# Reading an antibody interface on a SpoVT-AbrB domain

The binder covers a patch of strands, an adjoining loop and a short helix on a SpoVT-AbrB domain-containing protein from Bacillaceae. Exposed hydrophobic side chains lie there among charged and polar ones.

Target: MYTKNYSVPVELNKAIDMIIECTVSTRFTVRIPKLIREILSISPGDLVNVGFSNNQEALLISKAIHDTIDNKIIVSKSNIITIPVELRRYLNIKRGDQFKIYNINNRIMVLMKKK

Starting antibody Fv: VH: QVQLQQSGPGLVKPSGTLSLTCAVSGASVSGFRTWSWVRQSPGRGLEWIGGIFFRGITNYSPSLKSRVTMSVDQPKNQFSLHLTSVTAADTAVYYCARLSSVTAYWGQGTLVTVSS VL: DIQLTQSPSSLSVSVGDRVTITCRASQAIDFLLAWYQQKPGKAPKLLLYAAEYLQSGVPSRFSGSGSGTDFTLTISSLQPEDFATYYCQHYDEYYFFGGGTKVEIK

Predicted structure:
């Protein structure tokens, strides 16, 4: 099940603020906080699907359960993910950017870029 | 099951344009994903040419960027490669592919020969 | 640009042998390295990604290790279907491929 639906932001109005922030490293990585890993059942070596909201301001990350052609990335042994260059360029993500973390239905981590 | 089916001429004259098309079945070409072209020759081995991403955003190999264009035909669910000003050095087997850091699906390959 | 240097360029080996292939990157690439297998007349097939993780359906006799600049692919006990050419590959901004290692029957 997943997150390719970028034309309708309905899921964002159901997002629960986790009161957690994360920062894009100099290598374009983001560490997944422990609470989020527990809620989404994410462990090192897992694949996550990566999508974005229709307003292009949020990344949508969920555990990849099915074999799909979707954009999948690996969770490292340090519990980090590396933002693919296509996403960095498309969303204009820069080193040091900060994101607020939201949760939809205990299945989707939403990274909302701070203004 | 995603399948990639290539088409296009296997012979191109020097200074001409190499044009190949890849038909995608089992997934939308317009989805949130990158579609790539790769070529292989005895002298250079495997060489990534470039890719086309969502909404037509392209990323080309620096060595080929000046001669390469890629496009999507959404109604036909196809993506295409155009390489201009070809020489004998461009003779290779060309592959379309769906590549990412964790995924690889390949077309069948097309030998393109640049010859008079 | 990042260059990937594979060694050896070819191996003559027997079924049952342990095979080790190395890939060295000209700059540190963390563990963003994949291994591909290619048989004559066929497209490459992804075996391992992120240095050590097996693609679905790949036998456990294949393993990978390394980070930074030095990476290895190991086949613990070579099978007849493993005679092929193996490529390492890195992706960050662009895709880079190694020169290949041909594994041949002795």
């Amino acid at each position: 099940m997943y997150t390719k639906n970028y034309s309708v932001p309905v899921e964002l109005n159901k997002a629960i603020d986790m009161i957690i922030e994360c920062t894009v490293s100099t290598r374009f990585t983001v560490r997944i906080p422990k609470l989020i890993r527990e809620i989404l059942s994410i462990s090192p070596g897992d694949l996550v699907n990566v999508g974005f909201s229709n307003n292009q301001e949020a990344l949508l990350i969920s555990k990849a359960i099915h074999d799909t052609i979707d954009n999948k990335i690996i969770v490292s042994k340090s519990n980090i993910i590396t933002i693919p260059v296509e996403l960095r360029r498309y969303l204009n993500i820069k080193r040091g950017d900060q994101f607020k973390i939201y949760n939809i239905n205990n299945r989707i981590m939403v990274l909302m870029k701070k203004k | 099951q995603v399948q990639l089916q290539q088409s296009g001429p296997g012979l191109v004259k020097p200074s001409g344009t190499l044009s190949l098309t890849c038909a995608v079945s089992g997934a939308s070409v317009s989805g949130f994903r990158t579609w790539s072209w790769v070529r292989q020759s005895p002298g250079r081995g495997l060489e990534w040419i470039g890719g086309i991403f969502f909404r037509g955003i392209t990323n080309y190999s620096p060595s080929l960027k000046s001669r390469v264009t890629m496009s999507v035909d959404q109604p036909k669910n196809q993506f295409s490669l155009h390489l201009t000003s070809v020489t004998a050095a461009d003779t290779a087997v060309y592959y379309c592919a769906r590549l990412s850091s964790v995924t690889a699906y390949w077309g069948q390959g097309t030998l393109v020969t640049v010859s008079s | 640009d990042i260059q990937l240097t594979q060694s050896p360029s070819s191996l003559s080996v027997s079924v049952g042998d342990r095979v080790t292939i190395t890939c060295r990157a000209s700059q540190a690439i963390d563990f963003l390295l994949a291994w591909y297998q290619q048989k004559p007349g066929k497209a490459p097939k992804l075996l391992l990604y992120a240095a050590e993780y097996l693609q679905s359906g790949v036998p456990s006799r294949f393993s990978g290790s390394g980070s930074g600049t030095d990476f290895t692919l190991t086949i613990s006990s070579l099978q007849p279907e493993d005679f092929a050419t193996y490529y390492c590959q890195h992706y960050d901004e662009y895709y880079f491929f190694g020169g290949g290692t041909k594994v041949e029957i002795k």

Every structure and every shift in binding here is computed, and none is checked by measurement. Numbering runs sequentially along each chain. Binder residues are marked heavy or light, and all others belong to the target. Each step is compared with the working design, the best so far.

## The edges of the site

Problem: Suppose the binder carries heavy S to D at position 28, light F to Y at 31 and light Y to R at 49. How does it fare?

Solution: Likely better, and this becomes the working design. Light Y31 keeps the old ring's contact with S76, adds I80 and hydrogen-bonds to T82, including its backbone. Its hydroxyl plausibly helps, though the mutations arrive together. Heavy D28 only grazes Y2, and light R49 rests on I74 as tyrosine did.

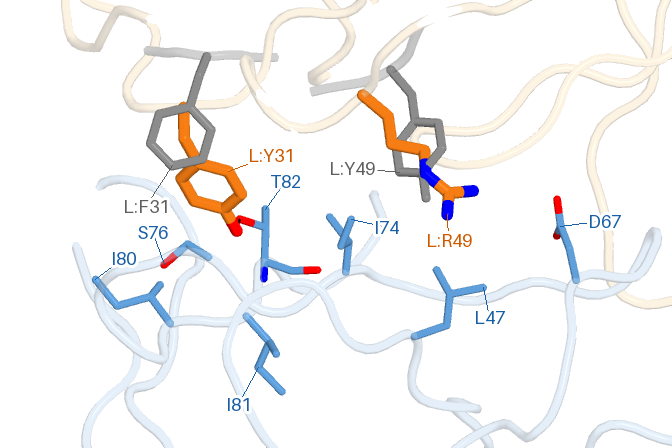
Light F to Y at 31 and Y to R at 49 near I74, S76, I80 and T82, with old side chains gray, new ones orange and the target blue. In every panel, a dashed line is a polar contact in that particular model; only those that persist from model to model count as bonds in the text.

Problem: Would we expect weaker binding from heavy G to W at position 26, heavy R to K at 55 and light A to V at 51?

Solution: No, we expect better binding, and all three stay. Where glycine only brushed Y2, heavy W26 packs against it and adds a backbone hydrogen bond. This may outweigh heavy K55 giving up arginine's hydrogen bond and most of its packing with Y90. Light position 51 makes no steady contact either way.

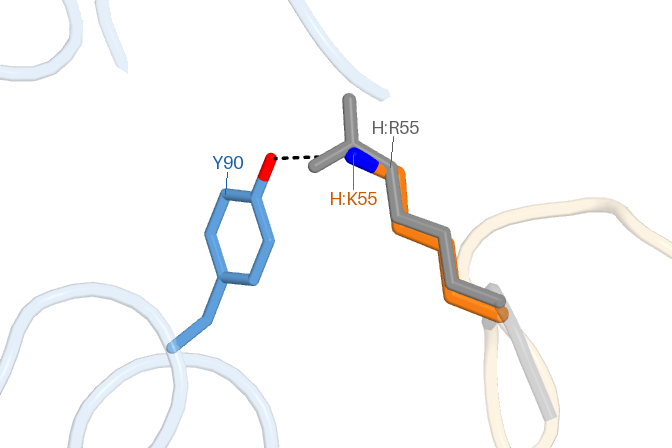
Heavy R to K at 55 beside Y90.

## The I69 loop and the T82 strand

Problem: Does combining heavy R to L at position 98, light D to Q at 30 and light S to G at 56 improve or worsen binding?

Solution: It is predicted to improve it, so these carry forward. Heavy L98 trades hydrogen bonds with I69 and N71 for hydrophobic packing on I69. Meanwhile, heavy F32 pairs backbone to backbone with N71, and heavy T34 gains a backbone bond there, suggesting a better-seated loop. Light Q30 leaves T82 for R27, while light 56 stays clear of the target.

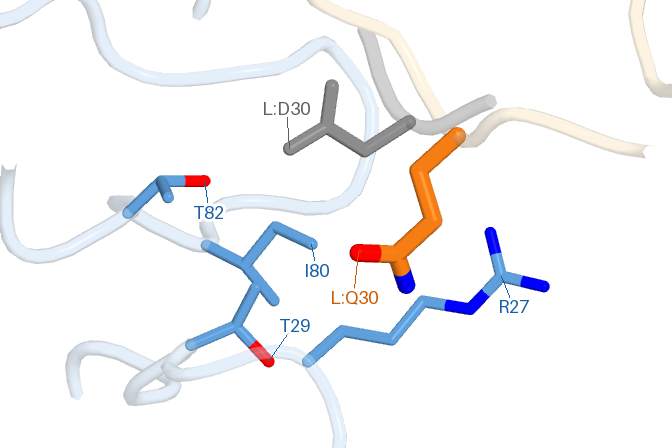
Light D to Q at 30 near R27 and T82.

Problem: Is binding lower or higher after heavy T to V at position 34 and light Y to R at 31?

Solution: Far lower, by prediction, so we keep the working design. The variant cannot be placed reliably, leaving only the old contacts to reason from. Valine lacks the hydroxyl that heavy T34 offers N71, and arginine lacks the ring that lies on S76 and I80.

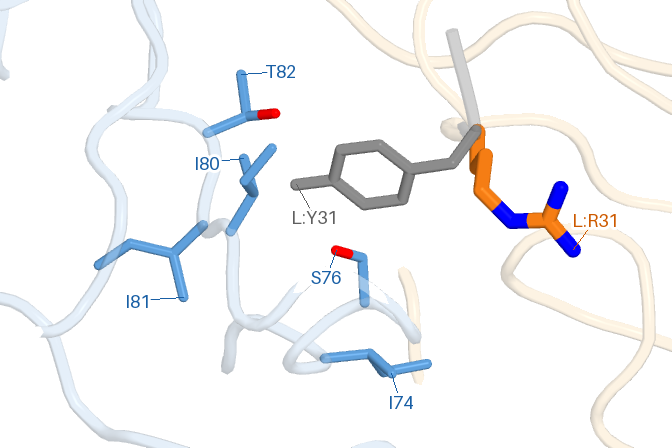
Light Y to R at 31 near S76, I80 and T82.

Problem: Before we order heavy F to S at position 32, heavy N to V at 59 and light Y to V at 31, do they hurt binding?

Solution: Yes, predicted binding suffers badly, and we drop them. No trustworthy pose emerges. Serine is probably too small and polar to replace heavy F32 against V50, F52 and L87. The valines can supply neither the side-chain bond from heavy N59 to R89 nor those from light Y31 to T82.

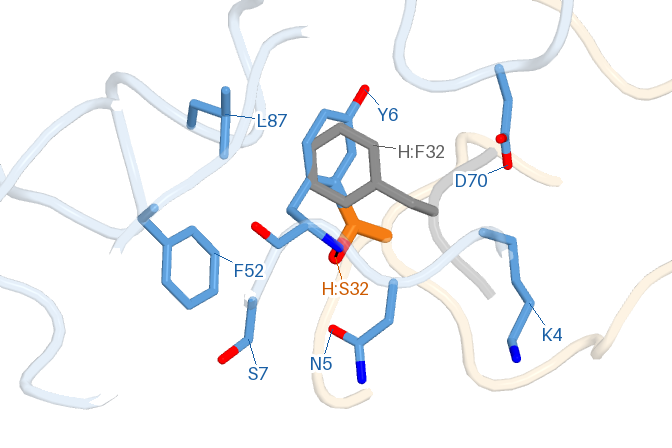
Heavy F to S at 32 near F52 and L87.

Problem: How would the binder fare with heavy F to Q at position 32, heavy N to H at 59 and light Y to I at 53?

Solution: Likely far worse, with an uncertain pose, so nothing is kept. Light Y31 remains this time, so it cannot hold the interface alone. Glutamine brings a polar amide to heavy F32's hydrophobic patch, the asparagine bonding to R89 is replaced, and P44, G45 and I74 lose their aromatic cover.

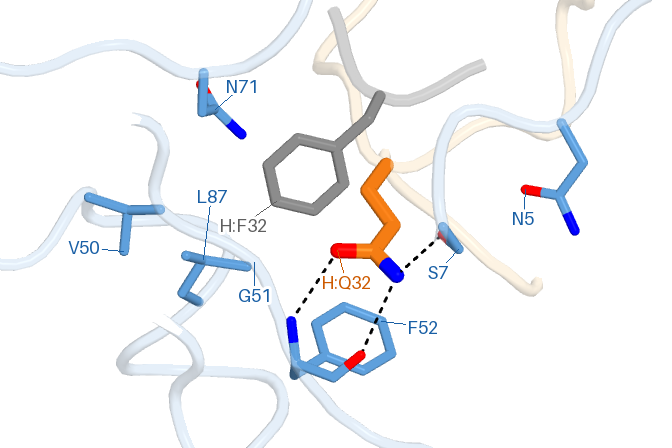
Heavy F to Q at 32 near V50, F52 and L87.

## The strands beneath the light chain

Problem: Should we anticipate weaker binding from heavy L to R at position 98, light Y to L at 31 and light R to Y at 49?

Solution: Yes, we anticipate much weaker binding and set them aside. Light L31 holds none of tyrosine's contacts, and light Y49 keeps I74 but loses L47. Heavy R98 leaves I69 and merely skims D70 and N71, while heavy T34 loses its bonds to N71. Both chains appear to loosen.

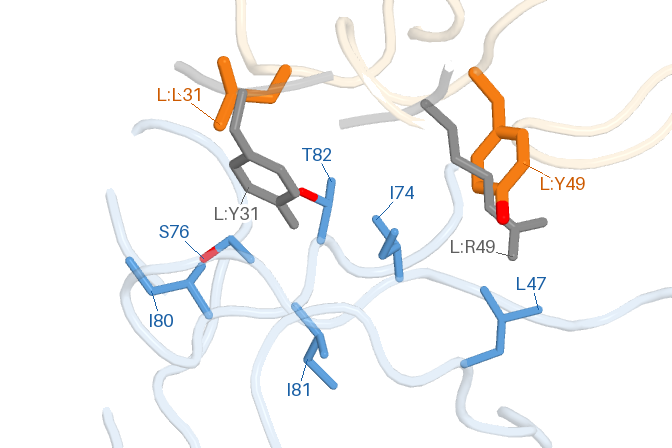
Light Y to L at 31 and R to Y at 49 near L47, I74 and T82.

Problem: Do light Q to W at position 30, Y to S at 31 and Y to E at 53 improve or worsen binding?

Solution: They are predicted to worsen it greatly and are discarded. The pose is unreliable. Serine has a hydroxyl, but probably cannot reach T82 or cover I80 as tyrosine does. Tryptophan adds bulk beside R27, and glutamate puts charge where a ring covered P44 and I74.

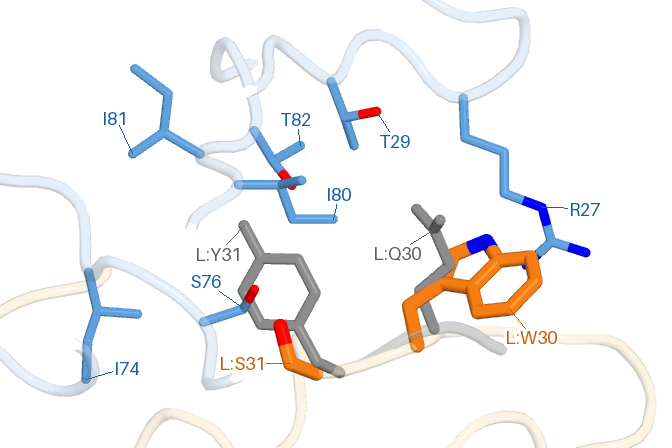
Light Y to S at 31 and Q to W at 30, laid onto the earlier design's pose, near R27, I80 and T82.

Problem: Is binding lower or higher with light Y to F at position 31, A to G at 50 and Y to N at 53?

Solution: Lower in the prediction, so the working design stands. Light F31 packs on I74, S76, I80 and I81 but makes no hydrogen bonds to T82, which suggests that the hydroxyl matters. Other losses cloud that reading: light G50 nearly lets go of I74, and light N53 gives up P44 and G45.

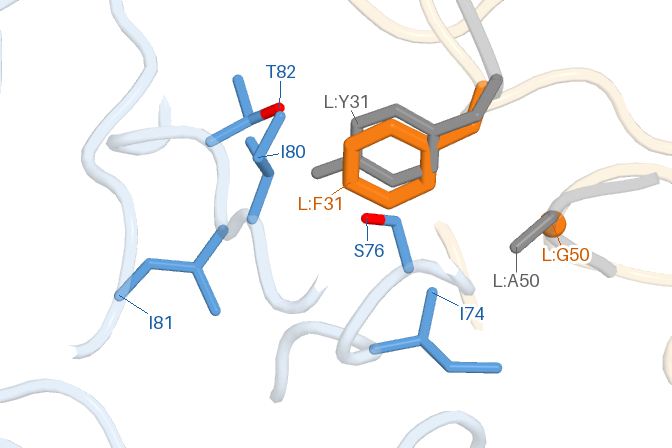
Light Y to F at 31 and A to G at 50 near I74, I80 and T82.

Problem: Would it hurt to order heavy L to R at position 98, light Q to D at 30 and light Y to H at 31?

Solution: Yes, modelled binding falls sharply, and we pass. Light H31 retains S76 and I80, but its shorter side chain misses T82, and light D30 only brushes R27. Heavy R98 regains its bonds to I69 and N71, yet heavy F32 loses V50 and its backbone pairing with N71.

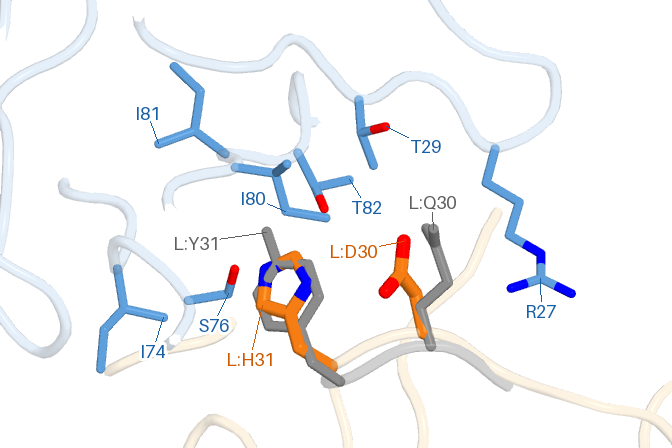
Light Y to H at 31 and Q to D at 30 near R27, I80 and T82.

## Around D70, N71 and Y90

Problem: How does a binder carrying heavy R to D at position 33, heavy I to G at 57 and light Y to G at 31 compare?

Solution: Likely far worse, with no dependable pose, and we leave it. Heavy R33 forms a salt bridge with D70, which aspartate would probably repel. The glycines remove the side chains that pack on Y90 and on S76 and I80.

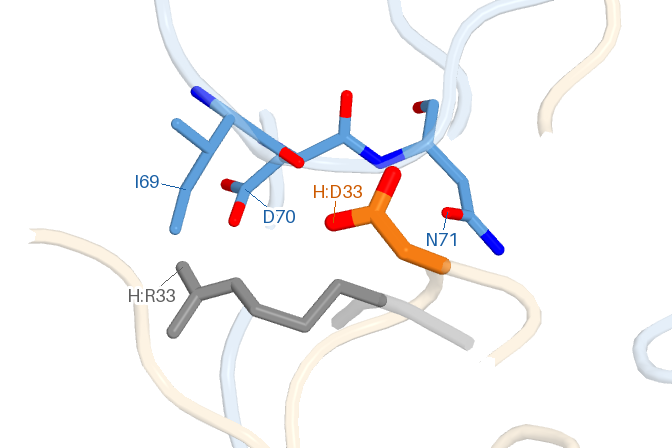
Heavy R to D at 33, laid onto the earlier design's pose, near I69 and D70.

Problem: Would we expect heavy G to D at position 31, heavy F to L at 54 and light R to H at 49 to weaken binding?

Solution: Yes, we expect a large loss and keep none. The new placement is uncertain. Leucine may cover F52 and Y90 less well than heavy F54's ring, and histidine may not span L47 and I74 as light R49 does. Heavy G31 has no steady contact, so contacts say little about its replacement.

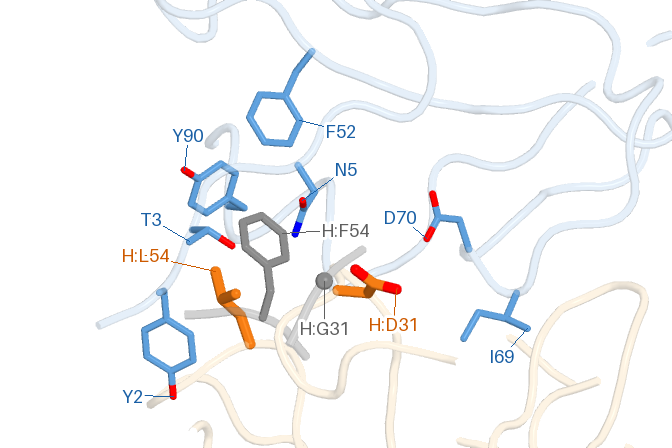
Heavy F to L at 54 and G to D at 31, laid onto the earlier design's pose, near F52, D70 and Y90.

Problem: Do heavy S to T at position 100 and light Y to E at 91 improve or worsen binding?

Solution: The prediction improves, giving a new working design. Serine barely reaches the loop, whereas heavy T100 packs on N71, hydrogen-bonds to it and pairs backbones with K72. Heavy S101 also engages I69. Threonine's branching may steady this stretch, apparently offsetting light E91's loss of tyrosine's contacts with V85 and E86.

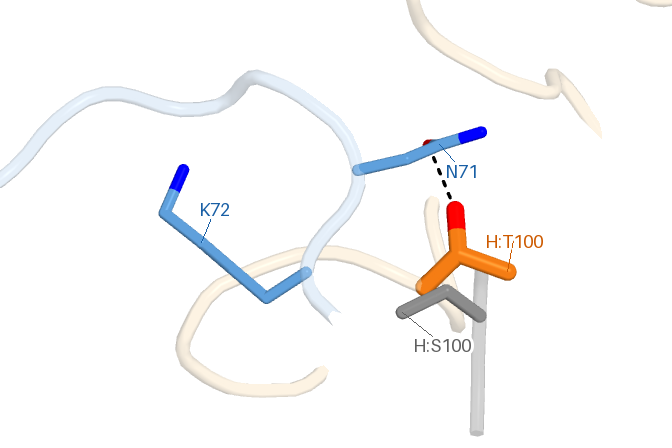
Heavy S to T at 100 beside N71 and K72.

## The helix and its neighbours

Problem: Is binding lower or higher after light Y to E at position 31, Y to N at 53 and D to E at 92?

Solution: Predicted binding is much lower, so none carries forward. Light E31 turns to K77, abandoning S76, I80 and T82, and light N53 keeps only I74. Light E92 bridges to R27 instead of the helix's R88. The new polar contacts seem poor compensation for the lost rings.

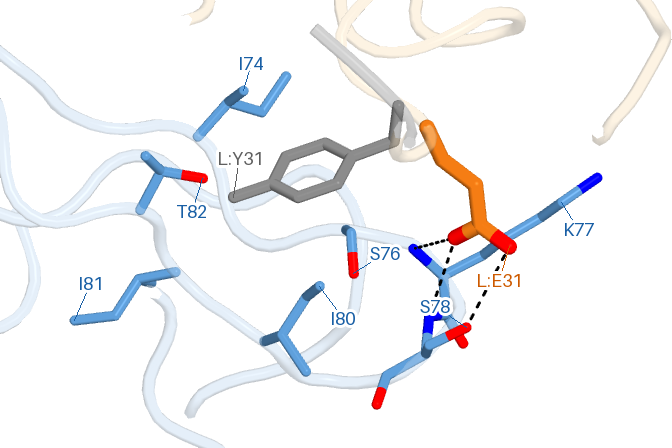
Light Y to E at 31 near K77, I80 and T82.

Problem: Before ordering heavy F to W at position 53, I to M at 57 and L to R at 98, should we expect harm?

Solution: Yes, computed binding suffers greatly, and the working design stays. Heavy W53 keeps E86 but swaps L87 for Y90, which heavy M57 now hardly reaches. Heavy R98 bonds to I69 and N71, but heavy F32 loses its backbone pairing with N71. That loss accompanies every return to arginine, hinting that leucine suits the loop better.

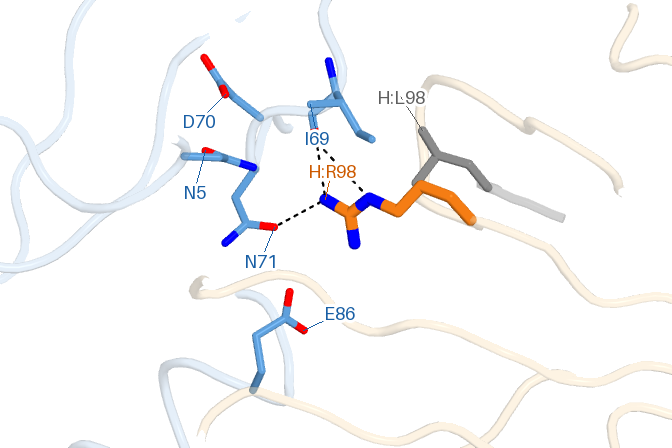
Heavy L to R at 98 near I69, D70 and N71.

## What the surface asks for

The best design is the one completed by heavy T100 and light E91. It is predicted to bind far better than the start, with a confidently modelled interface.

Final design: VH: QVQLQQSGPGLVKPSGTLSLTCAVSWADVSGFRTWSWVRQSPGRGLEWIGGIFFKGITNYSPSLKSRVTMSVDQPKNQFSLHLTSVTAADTAVYYCALLTSVTAYWGQGTLVTVSS VL: DIQLTQSPSSLSVSVGDRVTITCRASQAIQYLLAWYQQKPGKAPKLLLRAVEYLQGGVPSRFSGSGSGTDFTLTISSLQPEDFATYYCQHEDEYYFFGGGTKVEIK

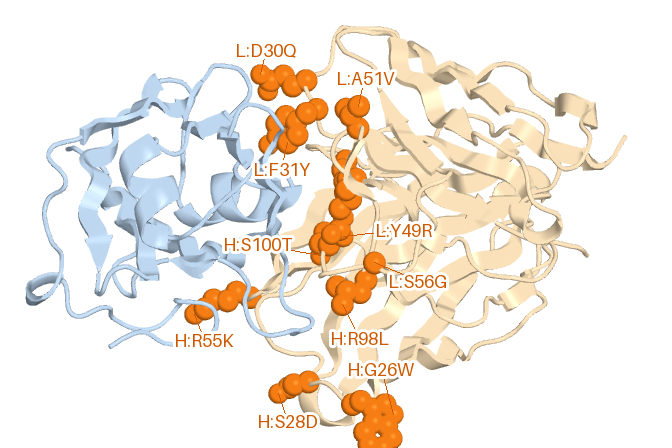
The final complex, with the target pale blue, the binder pale orange and side chains that differ from the start as orange spheres.

Since no mutation is tested alone, each preference is an inference. Along the loop from I69 to K72, the predictions favor leucine at heavy 98, threonines at heavy 34 and 100 for hydrogen bonding, and arginine at heavy 33 opposite D70. They favor aromatic rings at heavy 32 and 54 against the patch of V50, F52, L87 and Y90.

On the strands, they favor tyrosine at light 31, with its ring on S76 and I80 and its hydroxyl at T82, and another at light 53 over P44, G45 and I74. Acids at light 92 and 93 complement R88 and R89. The predictions disfavor shrinking these rings or replacing them with polar side chains, placing an acid opposite D70, and restoring arginine at heavy 98.